# Substitutions in a minibinder against an RWD domain-containing protein

The target is an RWD domain-containing protein from fruit flies of the ananassae subgroup; the sequence used may represent a single domain. Its binding site is mostly helical and mixes nonpolar side chains with polar and charged ones.

Target sequence: MNHETVQKSDAKMRSSELRTLEILGYPVRIVQSEPRFKVEVIVKSSNFDQVGSPDPRVGCTLLFTCPDQYPQAPPTVRIVKKRNFPDFLDLLMLTEFGRLKGSGRGRQQIVRMVTKARALVEQMARQMKKELRLFQDAEELDVL

Starting minibinder, 80 residues: MSAFFRLLFGEPDEDDVESLEEDLDKMDESSLDEFLNIMARTYLRFSLLESKGGGSEEEYEEVMEEFERDLERFFRRLRR

Folding the sequences together gives this model.
């Protein structure tokens, strides 16, 4: 496979992966195509769609930068535009992404990272809802 | 235990990161959920004390002691 054919195949794989993310319901925005392909993917807890909900919303934007050899080489990823997203979650998420890079060469790594990020974001939102409810209940019981 | 405290408040060193990676290799999805719950619960309890104008020393110590007990229990189960 010559250099131009490999580049066209890699670009097709990137486009297919972004389409997959859109089908799964993730907002995707191409930030730049040159000199490095950059794409943002928004990851939000499910309660963002619940108008008027008092429950805490957790979210972030994942900024992927793809090397020329993607998917043979992993993307770099930064977590930006964080909402209710404490620093420990940042490190945990980036560490999980590092594990995925090691096992994912030649495969669609962005979809895997976004899927993992969504699971962590949703779990964080669920825990925040639980703890806020417990805190409020404890305040009500202290009247006696 | 101090490694998890640094992880909780966002200032881990290289050894903390390596230790986290090793621990994560042992976790399935349910274990990861439990670990995240312990970390999130502790973070939130500190945050809620701060939101009411700051907690007493005893309140912060109670949160910290529960955090340590939860982690000890969690890692004991993880190693079986």
């Amino acid at each position: 496979m010559n250099h131009e054919t490999v580049q066209k195949s890699d670009a097709k794989m990137r486009s297919s992966e972004l389409r997959t993310l859109e089908i799964l319901g993730y907002p995707v925005r191409i930030v730049q195509s040159e000199p490095r392909f950059k794409v943002e993917v928004i990851v939000k807890s499910s309660n963002f769609d619940q108008v008027g909900s008092p429950d805490p919303r957790v979210g972030c934007t994942l900024l992927f930068t793809c090397p020329d050899q993607y998917p043979q080489a992993p993307p770099t990823v930064r977590i930006v535009k964080k909402r209710n997203f404490p620093d420990f979650l940042d490190l945990l998420m980036l560490t999980e992404f590092g594990r995925l890079k090691g096992s994912g060469r030649g495969r669609q790594q962005i979809v895997r990272m976004v899927t993992k990020a969504r699971a962590l974001v949703e779990q964080m939102a669920r825990q925040m809802k639980k703890e806020l409810r417990l805190f409020q209940d404890a305040e009500e019981l202290d009247v006696l | 235990m101090s490694a998890f405290f640094r992880l909780l408040f966002g200032e881990p060193d290289e050894d903390d990161v390596e230790s986290l990676e090793e621990d994560l290799d042992k976790m399935d999805e349910s274990s990861l959920d439990e670990f995240l719950n312990i970390m999130a619960r502790t973070y939130l309890r500190f945050s809620l004390l701060e939101s009411k104008g700051g907690g007493s020393e005893e309140e912060y110590e109670e949160v910290m002691e529960e955090f340590e007990r939860d982690l000890e229990r969690f890692f004991r189960r993880l190693r079986r």

Initially, the binder's first two helices meet the target between Phe88 and Arg99, while its third runs past Phe88 and along the stretch from Leu120 to Phe135. All structures and binding effects here are computed estimates, untested by experiment.

Each design makes substitutions in the parent, meaning the best binder so far.

## Arginine 41 to leucine

Arg41, in the binder's third helix, rests against target Glu131. With leucine here, predicted binding is much weaker, and the parent stays. No reliable bound arrangement emerges, so the cause is uncertain, but removing a positive charge beside a glutamate may be costly.

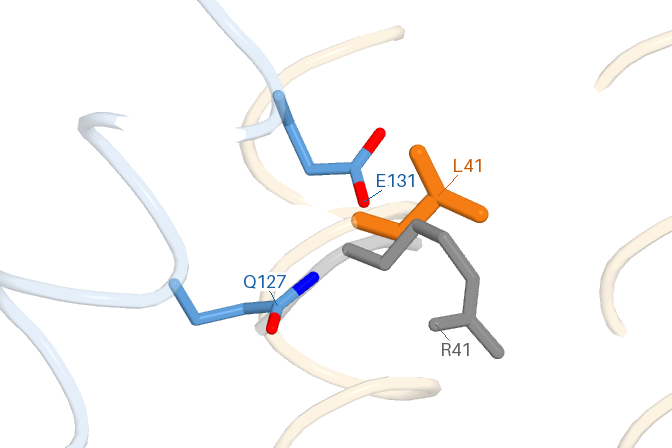
Arginine 41 to leucine near target Gln127 and Glu131, with the old side chain gray, the new one orange and target residues blue. Each close-up shows one of several predicted models, with close polar atoms joined by dashes; only those that persist from model to model count as bonds in the text.

## Leucine 7 to valine and serine 31 to glutamine

Leu7, in the binder's first helix, touches target Leu91; Ser31, in its third, has no stable target partner. Predicted affinity is higher, and this design becomes the parent.

Val7 meets target Phe88, binder Gln31 remains unengaged, and binder Arg45 gains packing against target Glu131. The shorter valine may let the helices settle differently, but neither substitution can be credited alone.

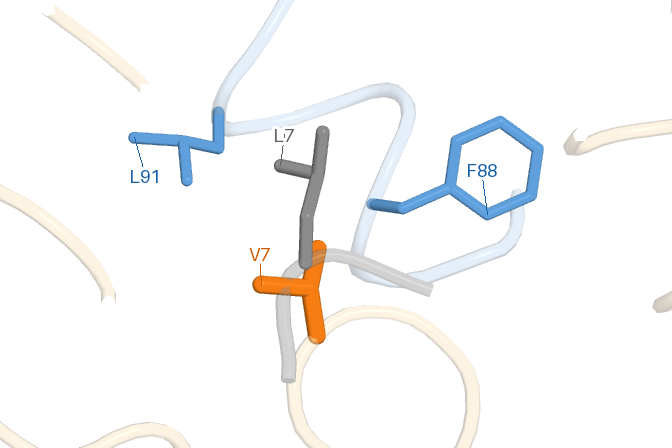
Leucine 7 to valine, with target Phe88 and Leu91.

## Tyrosine 43 to leucine

The binder's Tyr43 extends from the third helix to target Pro86 and Phe88. The leucine design is predicted to bind far worse and is dropped. It cannot be placed confidently on the target, suggesting that nonpolar character alone is insufficient here.

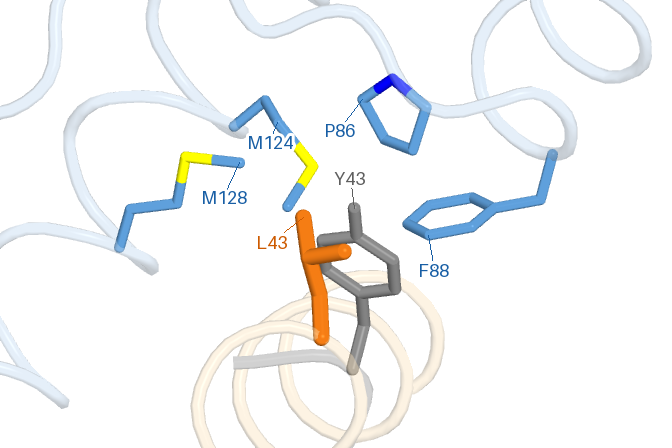
Tyrosine 43 to leucine beside target Pro86 and Phe88.

## Asparagine 37 to leucine

Asn37, in the binder's third helix, hydrogen-bonds to target Gln123 and Gln127. Predicted binding is about the same with leucine, so the parent stays.

Leu37 lies against target Gln127 and Glu131, and the binder shifts. Its Phe4 reaches target Leu91, while its Glu29 loses a salt bridge to target Lys116. New contacts may offset the lost ones.

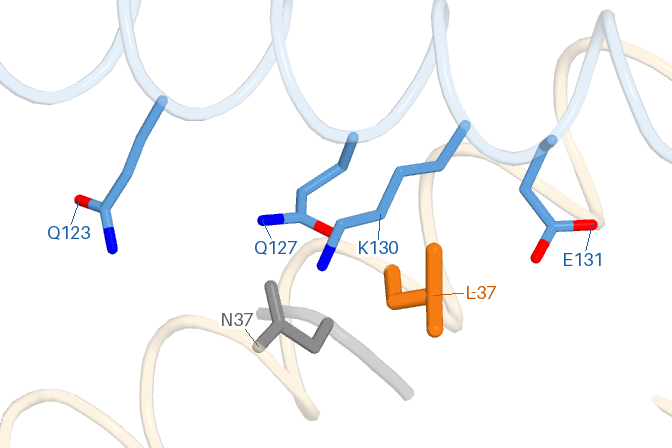
Asparagine 37 to leucine among target Gln123, Gln127 and Glu131.

## Leucine 36 to asparagine and leucine 44 to methionine

Both leucines sit in the binder's third helix. Leu36 touches target Phe88, Leu92 and Gln123, while Leu44 touches target Met124, Gln127, Met128 and Glu131. The modelled interaction gets weaker, and the pair is dropped.

Asn36 hydrogen-bonds to target Gln123 but loses Phe88; Met44 retains only target Met128 and Glu131. Reduced packing at either position could be responsible.

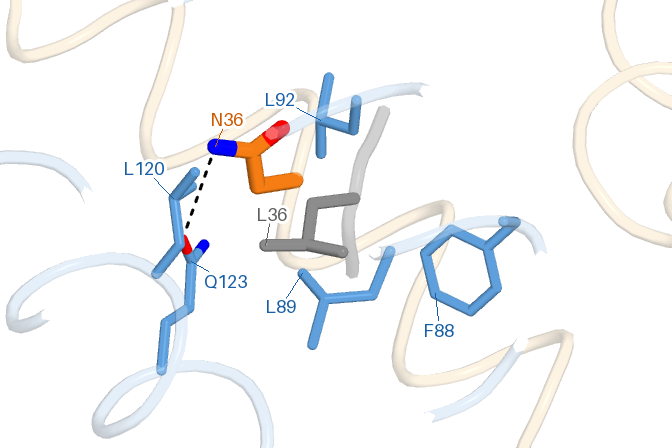
Leucine 36 to asparagine, with target Phe88, Leu92 and Gln123.

## Leucine 24 to glutamate and phenylalanine 35 to methionine

Leu24, in the binder's second helix, contacts target Thr95; Phe35, in its third, only grazes target Leu92. Predicted affinity is lower, so neither substitution is kept.

Glu24 still reaches Thr95 but sits near target Glu96, and Met35 makes no lasting contact. Repulsion between the glutamates is plausible, although losing the phenylalanine ring may also matter.

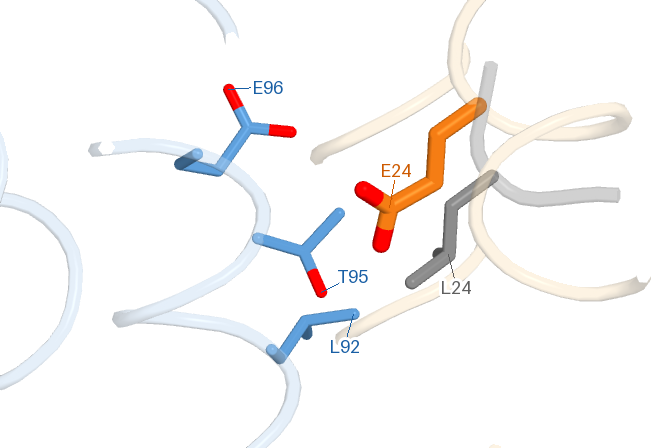
Leucine 24 to glutamate near target Leu92, Thr95 and Glu96.

## Asparagine 37 to glutamine and tyrosine 43 to aspartate

In the parent, Asn37 bonds to target Gln123 and Gln127, and Tyr43 meets target Pro86 and Phe88. The pair leaves predicted affinity essentially unchanged and is not adopted.

Gln37 hydrogen-bonds to target Glu131, and Asp43 keeps the tyrosine's partners. The binder shifts, adding first-helix contacts with target Phe88 and Leu91 that may compensate for the missing ring.

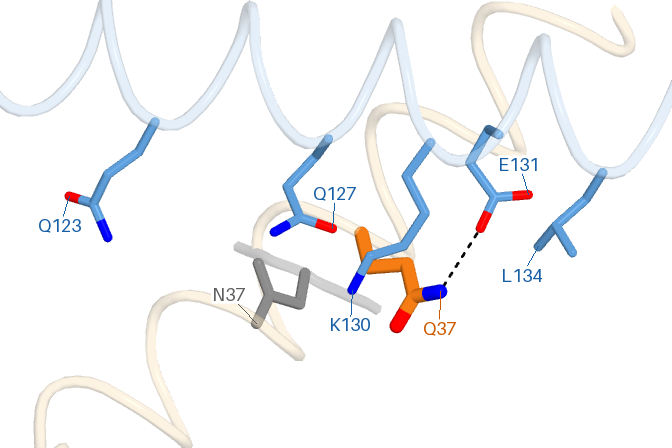
Asparagine 37 to glutamine, with target Gln123, Gln127 and Glu131.

## Leucine 36 to tyrosine and arginine 41 to isoleucine

Binder Leu36 contacts target Phe88, Leu92 and Gln123, and binder Arg41 contacts target Glu131. The result is a large predicted loss, and the parent stands. No dependable complex is available to inspect. The earlier leucine at 41 makes arginine's removal a suspect, but tyrosine's own effect is unknown.

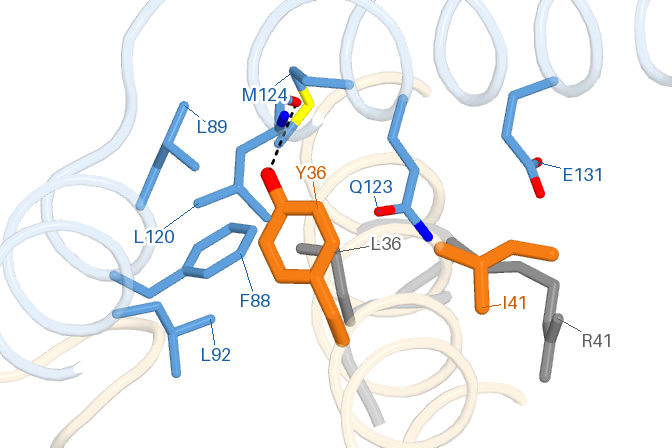
Leucine 36 to tyrosine and arginine 41 to isoleucine, with target Phe88, Leu92, Gln123 and Glu131.

## Tyrosine 43 to methionine

Methionine replaces the binder ring that lies against target Pro86 and Phe88. Predicted binding is far weaker, and tyrosine stays. Again the binder has no convincing placement. Two nonpolar replacements fare badly, yet aspartate is tolerated alongside Gln37; the contacts do not settle why.

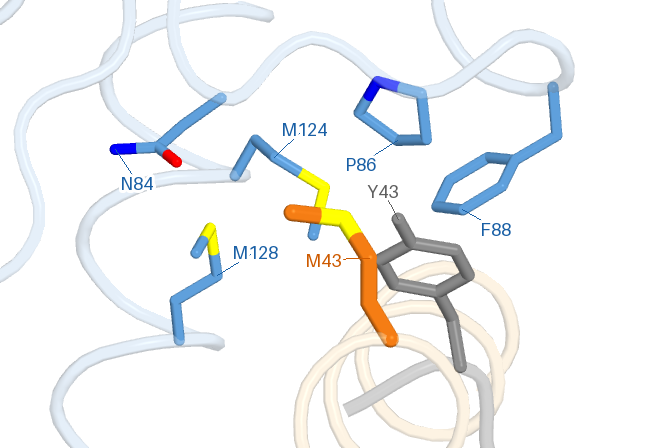
Tyrosine 43 to methionine near target Pro86, Phe88 and Met124.

## Valine 7 to proline

The parent's Val7 leans on target Phe88. With proline, the design is predicted to bind worse and is set aside.

Pro7 has no steady partner, and the binder moves, gaining a salt bridge to target Glu131 but losing one to Lys116. Proline lacks the backbone hydrogen used in helical bonding, so it may distort the first helix.

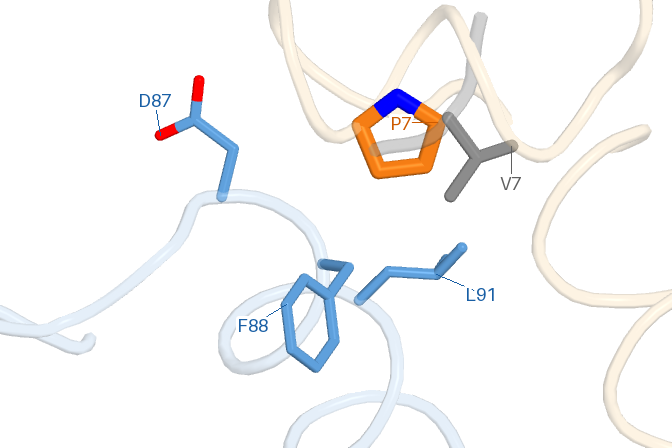
Valine 7 to proline beside target Asp87, Phe88 and Leu91.

## Valine 17 to isoleucine

Val17, in the binder's second helix, touches target Leu91. Predicted binding hardly changes, and valine is retained. Ile17 meets the same leucine, so its extra carbon apparently adds little. The salt bridge to target Lys116 disappears without evident net cost.

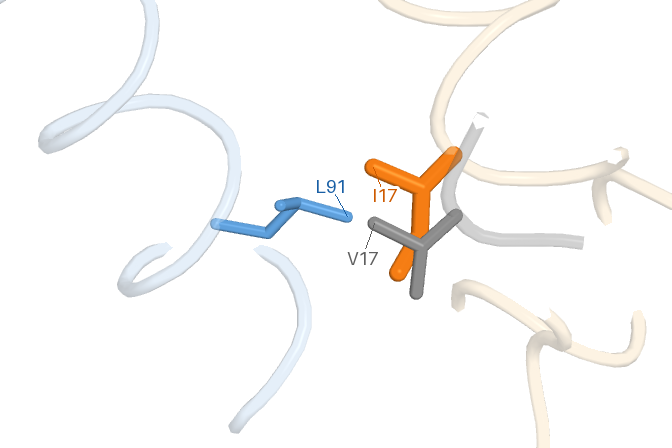
Valine 17 to isoleucine next to target Leu91.

## Aspartate 33 to serine

Asp33, in the binder's third helix, rests against target Gln123 and shares a backbone hydrogen bond with it. Serine brings a predicted gain and is carried forward.

Ser33 keeps the backbone bond and adds a side-chain hydrogen bond to Gln123. Its small, neutral hydroxyl probably fits beside the glutamine's amide better than a carboxylate does.

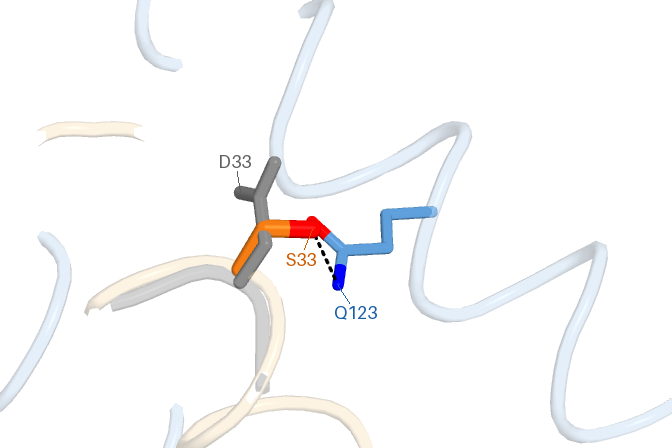
Aspartate 33 to serine beside target Gln123.

## Proline 12 to tyrosine and asparagine 37 to leucine

Pro12, in a binder loop, has no persistent target contact in this parent; binder Asn37 bonds to target Gln123 and Gln127. Predicted affinity is much lower, and both substitutions are discarded.

Tyr12 finds no stable partner, and Leu37 touches target Gln127 without hydrogen bonding. Leu37 was neutral earlier, which hints that proline helps shape the loop, though that comparison involves a different parent.

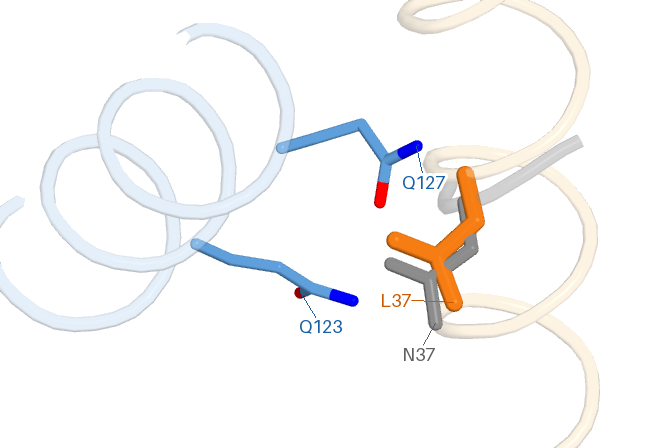
Asparagine 37 to leucine, with target Gln123 and Gln127.

## Leucine 36 to phenylalanine

The binder's Leu36 sits among target Phe88, Leu92 and Gln123. With phenylalanine, the modelled interaction gets stronger, making this the new parent.

Phe36 keeps those partners and also reaches target Leu89, Leu120 and Met124. Binder Leu20 gains target Leu92, while binder Ala40 loses Met124. The ring seems to fill a largely nonpolar hollow between the target's helices more completely.

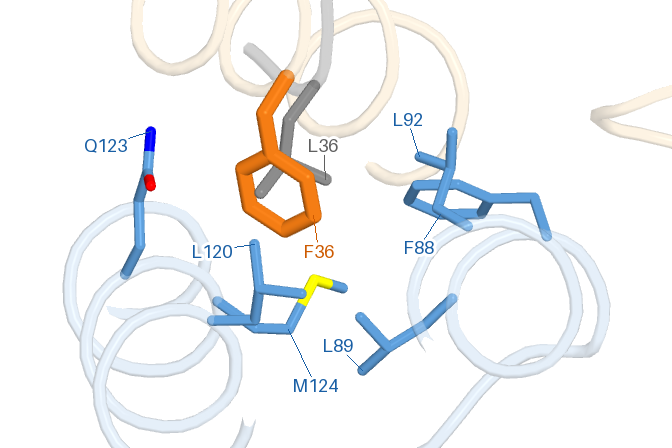
Leucine 36 to phenylalanine among target Phe88, Leu89, Leu92, Leu120, Gln123 and Met124.

## Leucine 44 to asparagine

Binder Leu44 spans target Met124, Gln127, Met128 and Glu131. Predicted binding is weaker with asparagine, so leucine stays.

Asn44 reaches only Met128 and Glu131. Binder Asn37 also loses target Gln127, and the salt bridge to Glu131 passes from binder Arg45 to Arg41. A polar amide probably covers this methionine-rich surface poorly.

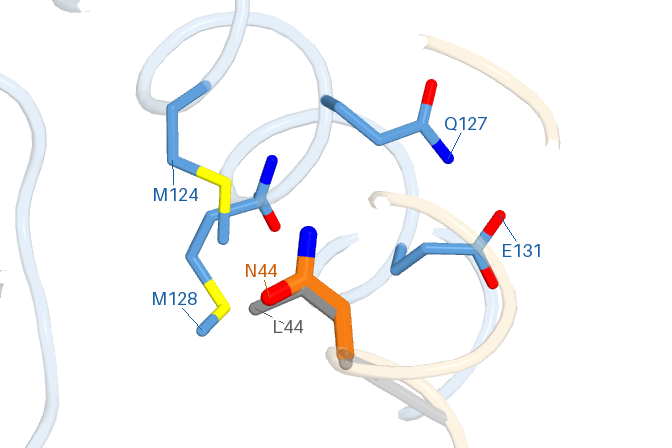
Leucine 44 to asparagine, with target Met124, Gln127, Met128 and Glu131.

## Methionine 39 to asparagine

Met39, in the binder's third helix, lies against target Phe88. This design is predicted to bind much worse and is dropped.

Asn39 still touches Phe88, but binder Val7 and Val17 lose target Leu91, and binder Leu20 loses target Leu92. Methionine may support a nonpolar cluster that holds the first two helices against the target.

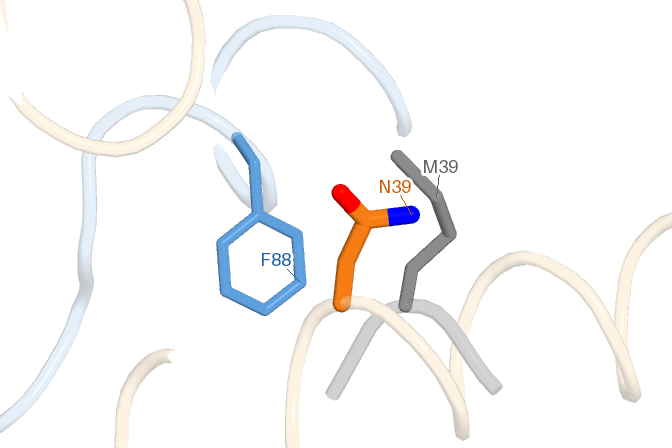
Methionine 39 to asparagine next to target Phe88.

## Valine 17 to lysine and leucine 44 to asparagine

The parent's Val17 meets target Leu91, and its Leu44 covers the patch around target Met124 and Met128. The pair gives a predicted loss and is not kept.

Lys17 still touches Leu91, while Asn44 again loses target Met124 and Gln127. The outcome resembles that of Asn44 alone, so lysine's hydrocarbon stem may stand in for valine.

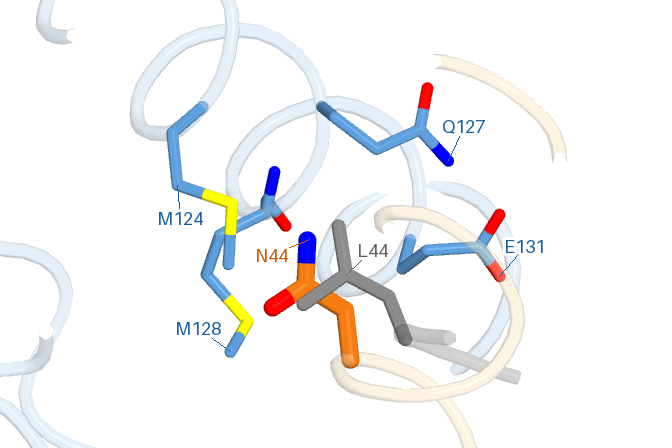
Leucine 44 to asparagine near target Met124, Gln127, Met128 and Glu131.

## Leucine 8 to valine and leucine 44 to asparagine

Leu8, in the binder's first helix, contacts target Phe88, and binder Leu44 covers the same methionine patch. Predicted affinity is far lower, and the parent is retained.

Val8 only brushes Phe88, Asn44 again has reduced reach, and binder Val7 and Leu20 lose contacts with target Leu91 and Leu92, respectively. The loss exceeds that from Asn44 alone, suggesting that length matters at position 8.

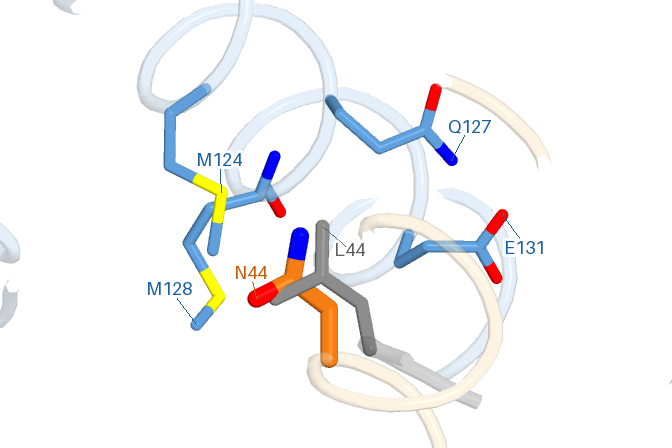
Leucine 44 to asparagine beside target Met124, Gln127, Met128 and Glu131.

## What this target wants from a binder

The best design combines leucine 7 to valine, serine 31 to glutamine, aspartate 33 to serine and leucine 36 to phenylalanine. Its predicted binding is much stronger than the starting design's, and its interface is modelled with confidence.

Final sequence: MSAFFRVLFGEPDEDDVESLEEDLDKMDESQLSEFFNIMARTYLRFSLLESKGGGSEEEYEEVMEEFERDLERFFRRLRR

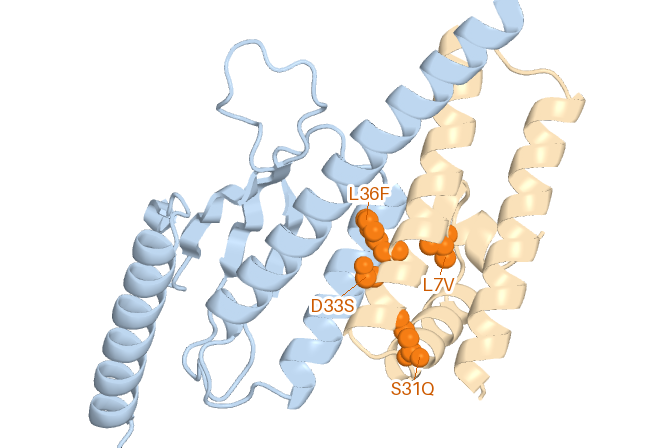
The final complex, with the target pale blue, the binder pale orange and side chains that differ from the start as orange spheres.

The predictions favor generous nonpolar coverage around target Phe88, Leu91 and Leu92. On the binder, that means phenylalanine at 36, methionine at 39 and probably leucine at 8, supported by Val7, Val17 and Leu20. Leucine at 44 suits target Met124 and Met128. Tyrosine is the best-supported choice at 43, although aspartate is tolerated in one shifted arrangement.

Around this core, the models favor complementary polar groups: serine at binder position 33 for target Gln123, and arginine at 41 near target Glu131. Binder Asp25, Glu29, Arg45 and Lys52 form salt bridges with target Arg99, Lys116, Glu131 and Glu139, respectively, though none of these positions is varied. Binder positions 17 and 37 accept some change.

The predictions argue against asparagine at the nonpolar positions 39 and 44, leucine or methionine at 43, proline at 7 and a nonpolar replacement for Arg41. More tentatively, they also disfavor a negative charge at 24, beside target Glu96.